Side-chain swaps in a nanobody against a Rhodopirellula maiorica histidine kinase

This site asks a binder to cover greasy and charged surface at once. The target is a sensory transduction histidine kinase from Rhodopirellula maiorica, possibly a single domain of it. Its helices place aromatic and aliphatic side chains beside several carboxylates and an arginine, so the binder must bury the former without leaving the latter short of polar partners. All structures and outcomes here come from prediction, not measurement, and real binding may differ.

Target sequence: MPLDDREFCEIIIDFVRRLDPQIAEMRRLVTASATNELIELAHWLKGAGGTVGYSEFTSPSSALVDAARSGSMTECEKCVDAIASIRQRLVVPVLE

Starting nanobody: EVQLVESGGGLVQAGGSLRLSCVASGIILRNHWMAWYRQPPGNERDWVATIGRDATKLADSVKGRFTVSRDNAKNTLYLQMNSLEPEDTATYYCWDILDNIWGQGTLVTVSS

Modelled complex:
Amino acid sequence: MPLDDREFCEIIIDFVRRLDPQIAEMRRLVTASATNELIELAHWLKGAGGTVGYSEFTSPSSALVDAARSGSMTECEKCVDAIASIRQRLVVPVLE
Amino acid sequence: EVQLVESGGGLVQAGGSLRLSCVASGIILRNHWMAWYRQPPGNERDWVATIGRDATKLADSVKGRFTVSRDNAKNTLYLQMNSLEPEDTATYYCWDILDNIWGQGTLVTVSS
Repeated sequence: MPLDDREFCEIIIDFVRRLDPQIAEMRRLVTASATNELIELAHWLKGAGGTVGYSEFTSPSSALVDAARSGSMTECEKCVDAIASIRQRLVVPVLE
Repeated sequence: EVQLVESGGGLVQAGGSLRLSCVASGIILRNHWMAWYRQPPGNERDWVATIGRDATKLADSVKGRFTVSRDNAKNTLYLQMNSLEPEDTATYYCWDILDNIWGQGTLVTVSS
């Protein structure tokens, strides 16, 4: 993970702070079968994750879009679990 | 209500220059992480540049030709595009990354 600039560390920290409630929202949307909102969050995560340098989110976010479009909430749940697992393993910069 | 409005697109010959503008209302651009993306005809959106408070980053395909900047007094984001090539033809968008707000886009056509 690139930590070559303090300000780029700040966007990563801000992204992670946003990501935690969004993962919780994804789980709520799966339970509610709210397909369109789930696709919107998946698209956001794909774009924002890639932009801040966390390419690990691209594949499960794309899979989540596909699963939501197919109507399979079981597959959506698997994708959200994968996203949550990636979040748990993230190396997040610390600013001093 | 937050709005992002791009302008400055148009028809330009290869080798030419354009400056795109993104005027923001409802947010103070200096406090937000912003990006430029472009969508070539029939293709997906590609990242072009990111700008934060002071830091900037550009895609390799545009380094040395494009620059990104902001005028805080006008709350306006700029993309200066020089040495334009036909493959730069696209609709250009500004994006508030974390709030997930997109402008409507401005079309740039680079003729050979």

Numbering runs sequentially along each chain and follows no antibody scheme. Every swap is made in the binder, and each variant is compared with the working design, the best one so far.

1. The first variant changes Asn100 to Met in CDR3, where the asparagine rests against target Trp44. Predicted affinity is severely compromised. The variant has no reliable binding geometry, so no new contacts can be assigned. The position may need a short polar amide more than a longer, greasy chain.

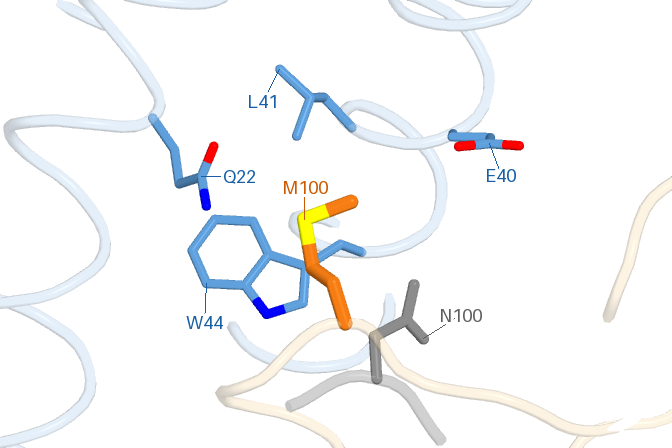
Asn100 to Met near target Gln22, Glu40, Leu41 and Trp44, with the old side chain gray, the new one orange and target residues blue. The close-ups each come from a single predicted structure, whose polar contacts are dashed; the discussion ignores those that don't recur across predictions.

2. Two CDR2 swaps come together, Thr50 to Asp and Ala55 to Pro. Thr50 grazes target Thr51, while Ala55 lies against target Glu7 and Phe8 and hydrogen-bonds to Glu7 through the backbone. Following these swaps, the binder is expected to bind far less tightly. No dependable complex emerges. Aspartate adds negative charge near an acidic surface and proline removes a backbone NH, so either could be responsible.

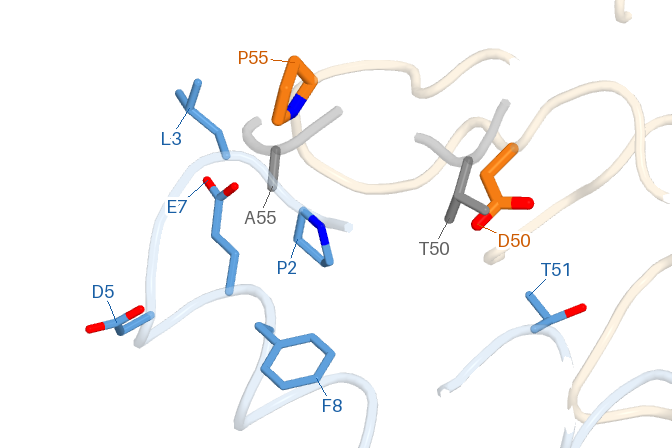
Thr50 to Asp and Ala55 to Pro, with target Pro2, Leu3, Asp5, Glu7, Phe8 and Thr51.

3. Asp54 to Tyr replaces a CDR2 residue that has a backbone hydrogen bond to target Glu7 but also brings a like charge close to it. With tyrosine in place, the binder is predicted to underperform the working design by a wide margin. The ring lies against Glu7 and the hydrogen bond survives. However, binder Trp33 and Ala55 lose target Phe8, and binder Arg53 loses its salt bridge to target Glu10. The added bulk probably costs more than relieving the repulsion gains.

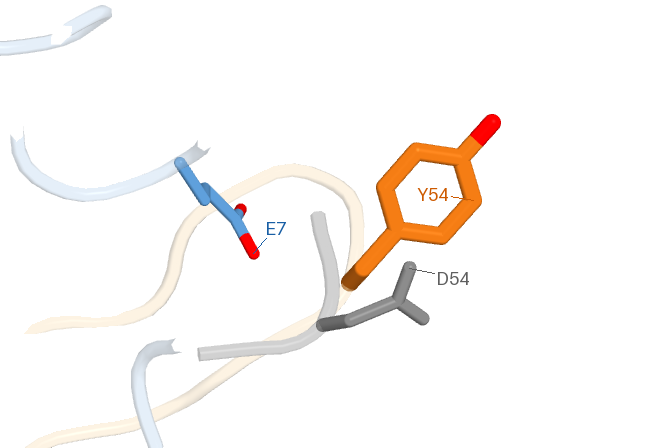
Asp54 to Tyr beside target Glu7.

4. Thr56 to Ser removes a methyl group from a CDR2 residue that only brushes target Phe8. With this swap, modelled binding falls. Serine makes no lasting contact, binder Trp33 leaves Phe8, and binder Ala55 stops packing against target Glu7. Threonine's branch may help hold the loop in shape.

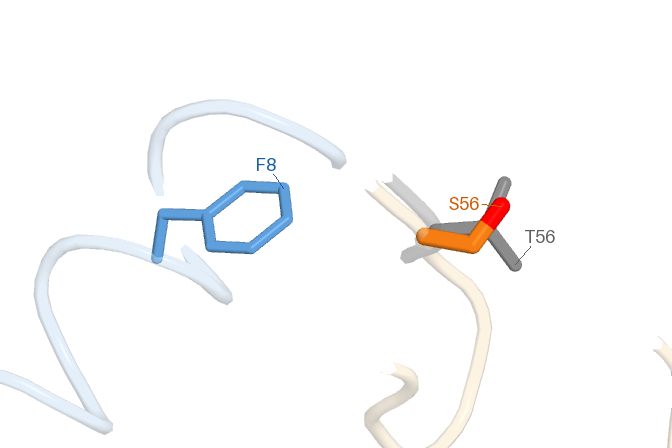
Thr56 to Ser beside target Phe8.

5. This variant combines Gly52 to Arg in CDR2 with Ile97 to Val in CDR3. Gly52 has marginal contact with target Glu7, and Ile97 meets target Ala48 and forms a backbone hydrogen bond with target Trp44. Predicted affinity is compromised. Valine keeps both contacts, and arginine pairs with target Glu10 and Asp14 while lying on Ile11. The binder shifts, though: its Trp33 trades target Glu7 and Phe8 for Phe15, Thr51 and Val52, and its Arg53 loses a backbone bond to Glu7. The rearrangement may outweigh the new salt bridges, but neither swap is tested alone.

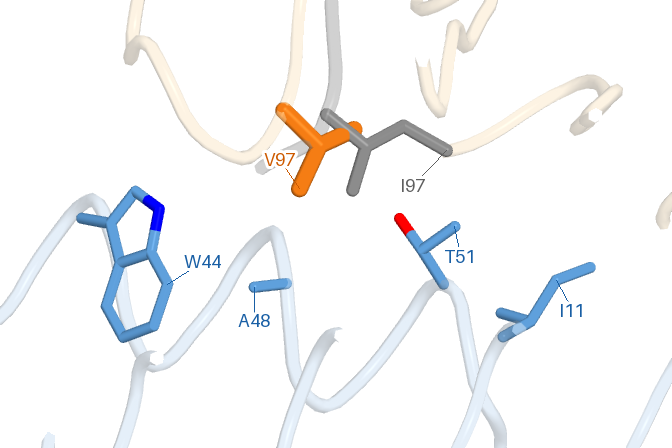
Ile97 to Val, with target Ile11, Trp44, Ala48 and Thr51.

6. Trp95 to Leu shrinks a CDR3 side chain that sits against target Gly47 and Ala48. Following this swap, the binder is expected to bind more tightly, and the variant becomes the working design. Leucine only skims target Thr51, but the binder repositions, bringing its framework Trp47 onto target Met1 and Pro2 and its Thr50 onto Met1. Binder Tyr37 gives up a hydrogen bond to target Thr51, and binder Trp33 and Arg53 lose contacts with target Glu7. Removing the indole seems to permit a better overall fit.

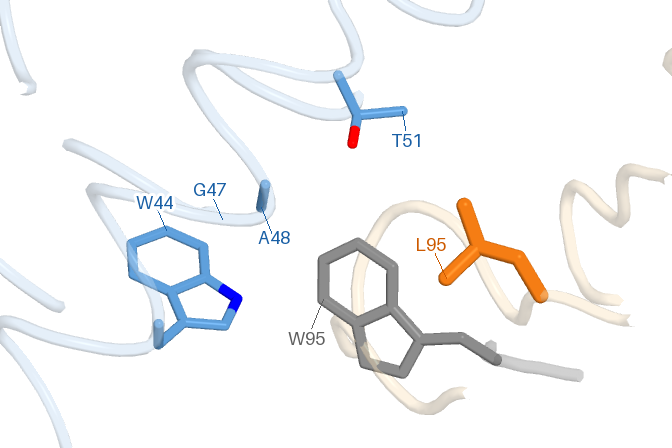
Trp95 to Leu, with target Trp44, Gly47, Ala48 and Thr51.

7. Leu98 to Met alters a CDR3 residue that now lies against target Ile11, Asp14 and Phe15, with backbone hydrogen bonds to target Arg18 and Trp44. In the prediction, this variant underperforms the working design. Methionine retains both bonds and the contacts with Ile11 and Phe15, but no longer meets Asp14. Its unbranched, flexible chain probably fills the space less well.

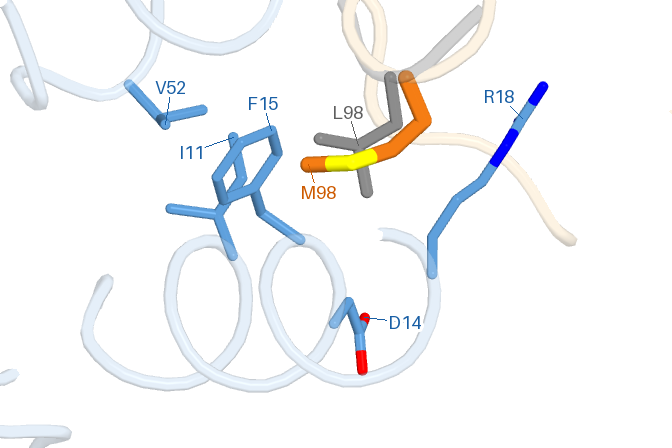
Leu98 to Met, with target Ile11, Asp14, Phe15, Arg18 and Val52.

8. Leu95 to Val shortens the residue that skims target Thr51. With valine in place, computed binding falls sharply. Valine has no persistent target contact, and although binder Tyr37 settles against Thr51, binder Lys57 loses both its packing and its salt bridge with target Asp5. Since leucine is predicted to beat both tryptophan and valine, an intermediate size may seat the binder best.

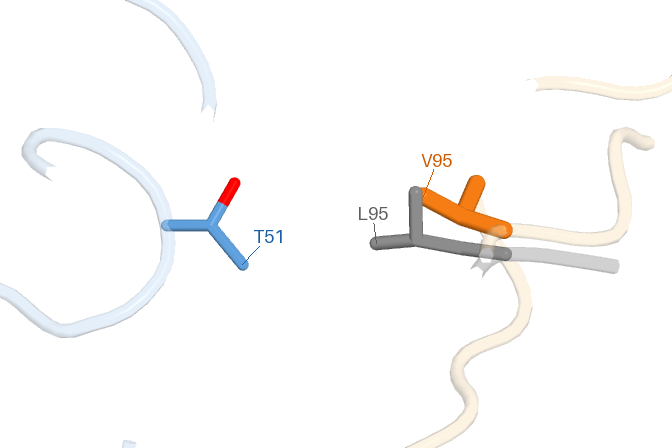
Leu95 to Val beside target Thr51.

9. Ile97 to Trp enlarges a side chain now nestled among target Met1, Ile11 and Thr51. Predicted affinity is heavily compromised. The binder cannot be placed on the target with any certainty, plausibly because the indole is too large for this space.

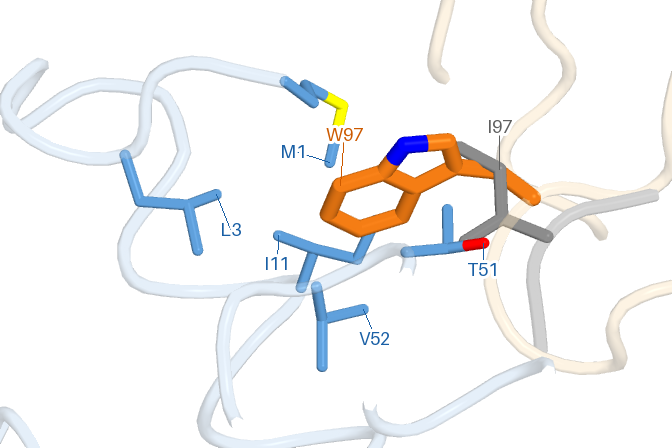
Ile97 to Trp, laid onto the working design's pose, with target Met1, Leu3, Ile11, Thr51 and Val52.

10. Trp33 to Tyr in CDR1 accompanies Asp99 to Asn in CDR3. Trp33 covers target Phe8, Glu10 and Ile11 and hydrogen-bonds to Asp14, while Asp99 forms a salt bridge with target Arg18. Following these swaps, tighter binding is expected, and both are carried forward. Tyrosine lies on Glu10, Ile11 and Asp14 and keeps the hydrogen bond, and asparagine hydrogen-bonds to Arg18. Binder Arg53 gains a salt bridge to Asp14, while binder Lys57 loses one to target Asp4 and binder Ile97 leaves target Thr51. Better pairing around Asp14 may explain the gain, though this variant cannot apportion credit.

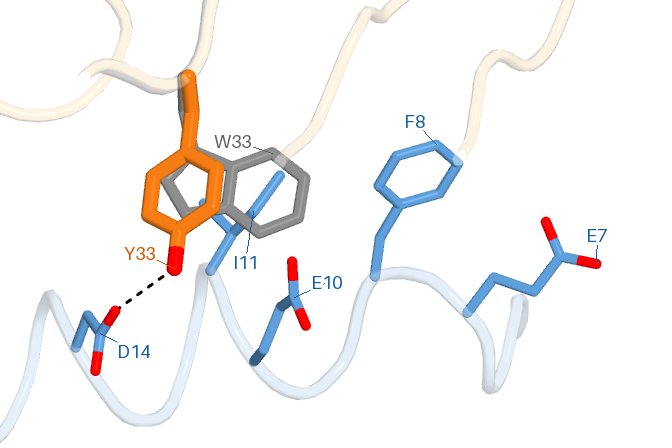
Trp33 to Tyr, with target Glu7, Phe8, Glu10, Ile11 and Asp14.

11. Lys57 to Ala in CDR2 is paired with Leu95 to Val. Lys57 touches target Asp5 and Phe8 and forms a salt bridge with Asp5, and Leu95 still grazes target Thr51. The binder is predicted to fall far short of the working design. Alanine meets target Pro2 and Leu3 but cannot pair with a charge, and valine again has no stable contact. Binder Ile97 exchanges target Ile11 for Thr51, and binder Arg53 gains a backbone bond to target Glu7. Valine alone was costly in variant 8, so the lysine's share is uncertain.

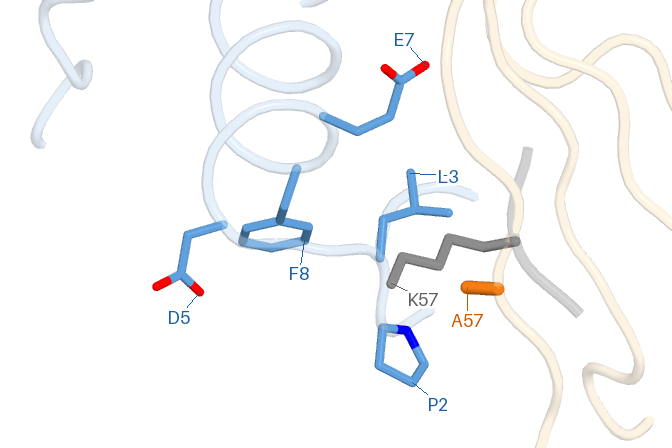
Lys57 to Ala, with target Pro2, Leu3, Asp5, Glu7 and Phe8.

12. Tyr33 to Trp restores the original CDR1 residue while keeping Asn99. The tyrosine contacts target Glu10, Ile11 and Asp14 and hydrogen-bonds to the last. With tryptophan back, modelled binding falls. The indole regains target Phe8 and keeps the hydrogen bond, but it no longer packs against Asp14, and binder Arg53 loses its salt bridge there. This isolates a benefit of tyrosine, whose slimmer ring may let the arginine reach the same carboxylate.

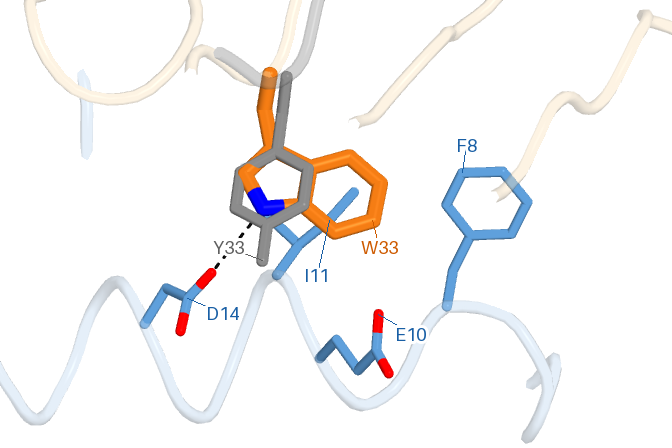
Tyr33 to Trp, with target Phe8, Glu10, Ile11 and Asp14.

13. Leu98 to Ile moves the branch point of the residue that meets target Ile11, Asp14 and Phe15 and bonds through the backbone to Arg18 and Trp44. Predicted affinity is strongly compromised. Isoleucine keeps all of these contacts except the Arg18 bond. Branching next to the backbone may distort the loop, although the contacts alone hardly explain so large a drop.

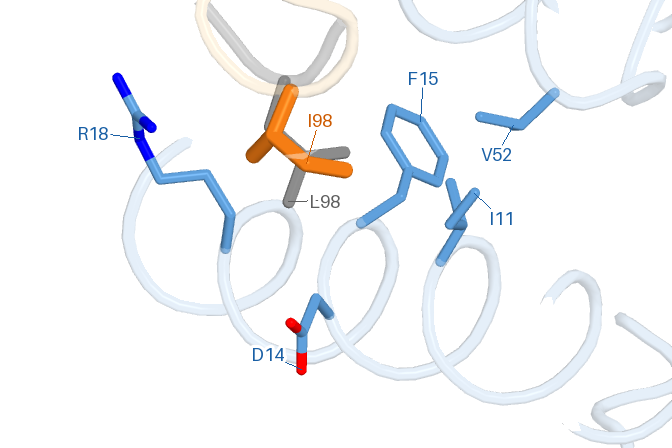
Leu98 to Ile, with target Ile11, Asp14, Phe15, Arg18 and Val52.

14. Arg53 to Ser replaces the CDR2 residue that forms a salt bridge with target Asp14. Following this swap, the binder is expected to bind much less tightly. No credible bound arrangement remains. Serine has neither the reach nor the charge of arginine, which suggests that this ion pair anchors the binder.

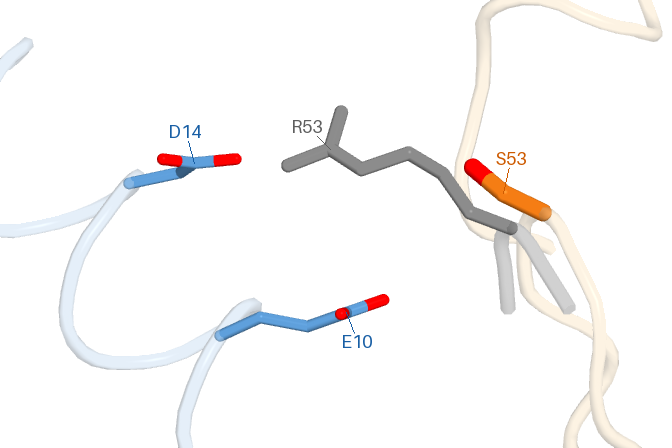
Arg53 to Ser, laid onto the working design's pose, with target Glu10 and Asp14.

15. Thr50 to Val exchanges a hydroxyl for a methyl group on a residue now touching target Phe8. The variant is predicted to outbind the working design and takes its place. Valine keeps Phe8 and adds target Met1 and Pro2. Binder Lys57 also reaches Pro2, and binder Arg53 gains a salt bridge to target Glu10. With the shape almost unchanged, the likely benefit is a fully nonpolar side chain in a nonpolar patch.

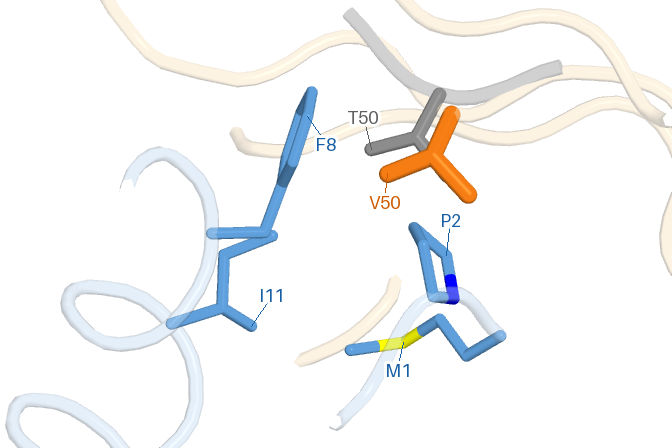
Thr50 to Val, with target Met1, Pro2, Phe8 and Ile11.

16. Ile97 to Ala trims a side chain that contacts target Met1 and Ile11. With alanine in place, computed binding falls steeply, and the binder's position becomes uncertain. Alanine probably leaves a void where tryptophan caused crowding, which points to a space suited to a medium-sized aliphatic residue.

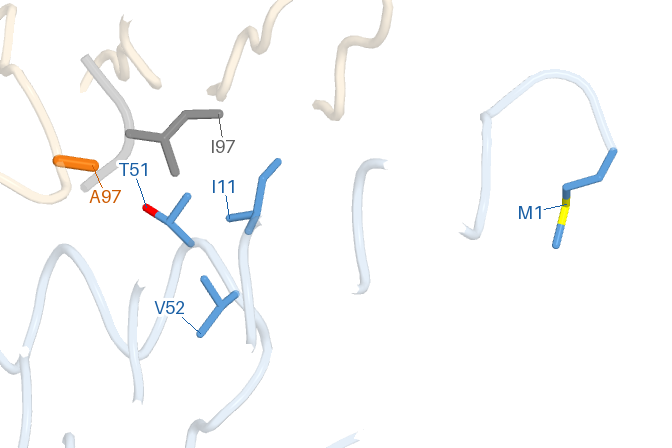
Ile97 to Ala, with target Met1, Ile11, Thr51 and Val52.

17. Leu98 to Tyr and Asn100 to Phe put two rings into CDR3. Leu98 has its usual contacts with target Ile11, Asp14, Phe15, Arg18 and Trp44, and Asn100 now lies against target Gly47 and Ala48. Predicted affinity is severely compromised, and no well-defined complex forms. Either ring could be too bulky, and their effects cannot be separated.

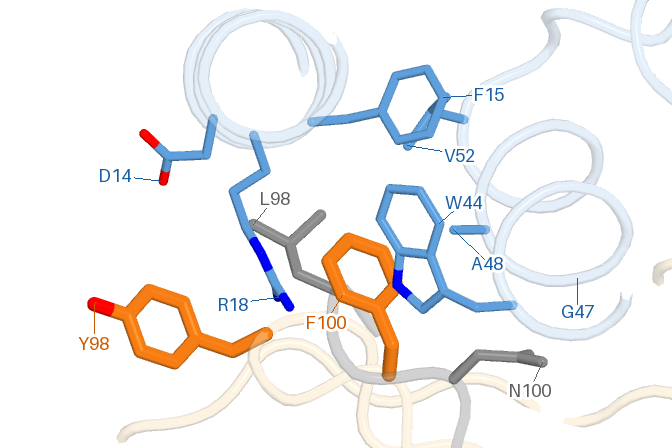
Leu98 to Tyr and Asn100 to Phe, with target Asp14, Phe15, Arg18, Trp44, Gly47, Ala48 and Val52.

18. Leu98 to Trp places a ring at this position alone, where leucine fits against target Ile11, Asp14 and Phe15 and holds backbone bonds to Arg18 and Trp44. Following this swap, far weaker binding is expected. The binder finds no trustworthy placement. Together with the methionine and isoleucine results, this suggests a space selective for both size and shape.

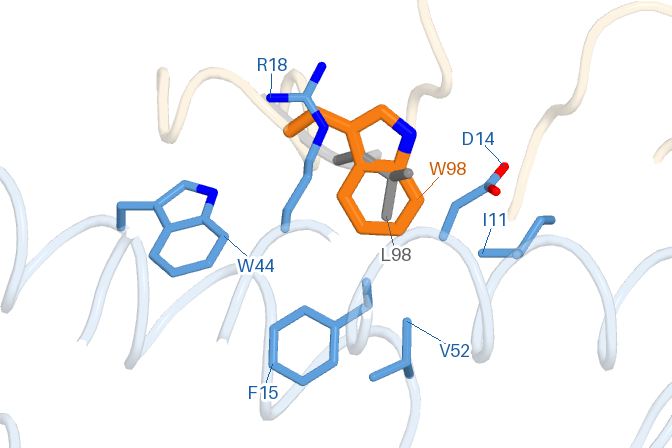
Leu98 to Trp, with target Ile11, Asp14, Phe15, Arg18, Trp44 and Val52.

The best design overall is variant 15, which carries Trp33 to Tyr, Thr50 to Val, Trp95 to Leu and Asp99 to Asn. It is predicted to bind far better than the starting nanobody, and its interface is modelled with confidence.

Final sequence: EVQLVESGGGLVQAGGSLRLSCVASGIILRNHYMAWYRQPPGNERDWVAVIGRDATKLADSVKGRFTVSRDNAKNTLYLQMNSLEPEDTATYYCLDILNNIWGQGTLVTVSS

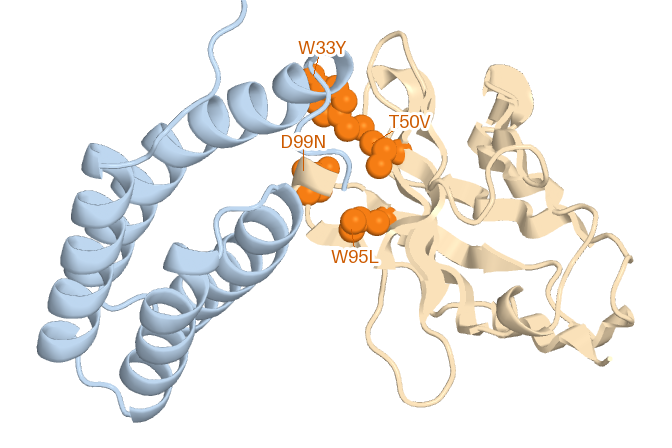
The whole final complex, with the target pale blue, the binder pale orange and side chains that differ from the start as orange spheres.

On the target's nonpolar surface, the predictions favor closely fitted aliphatic side chains. Binder Leu98 covers target Ile11 and Phe15 while bonding through the backbone to Arg18 and Trp44. Binder Ile97 meets target Met1 and Ile11, and binder Val50 joins framework Trp47 over target Met1 and Pro2. Leucine is preferred at binder position 95 despite little direct contact.

For the target's acidic residues, the predictions favor positive charges and hydrogen-bond donors: binder Arg53 against target Glu10 and Asp14, binder Tyr33 at Asp14 and, less certainly, binder Lys57 at target Asp5. Binder Asn99 hydrogen-bonds to target Arg18, though its own benefit is unresolved, and the small polar Asn100 lies against target Gly47 and Ala48.

The predictions argue against large rings at binder positions 54, 95, 97 and 98, against trimming Thr56, Leu95 or Ile97, and against replacing Arg53 with serine or Asn100 with methionine. Even close relatives of leucine fare worse at position 98, so matching shape appears to matter more here than adding hydrophobic bulk.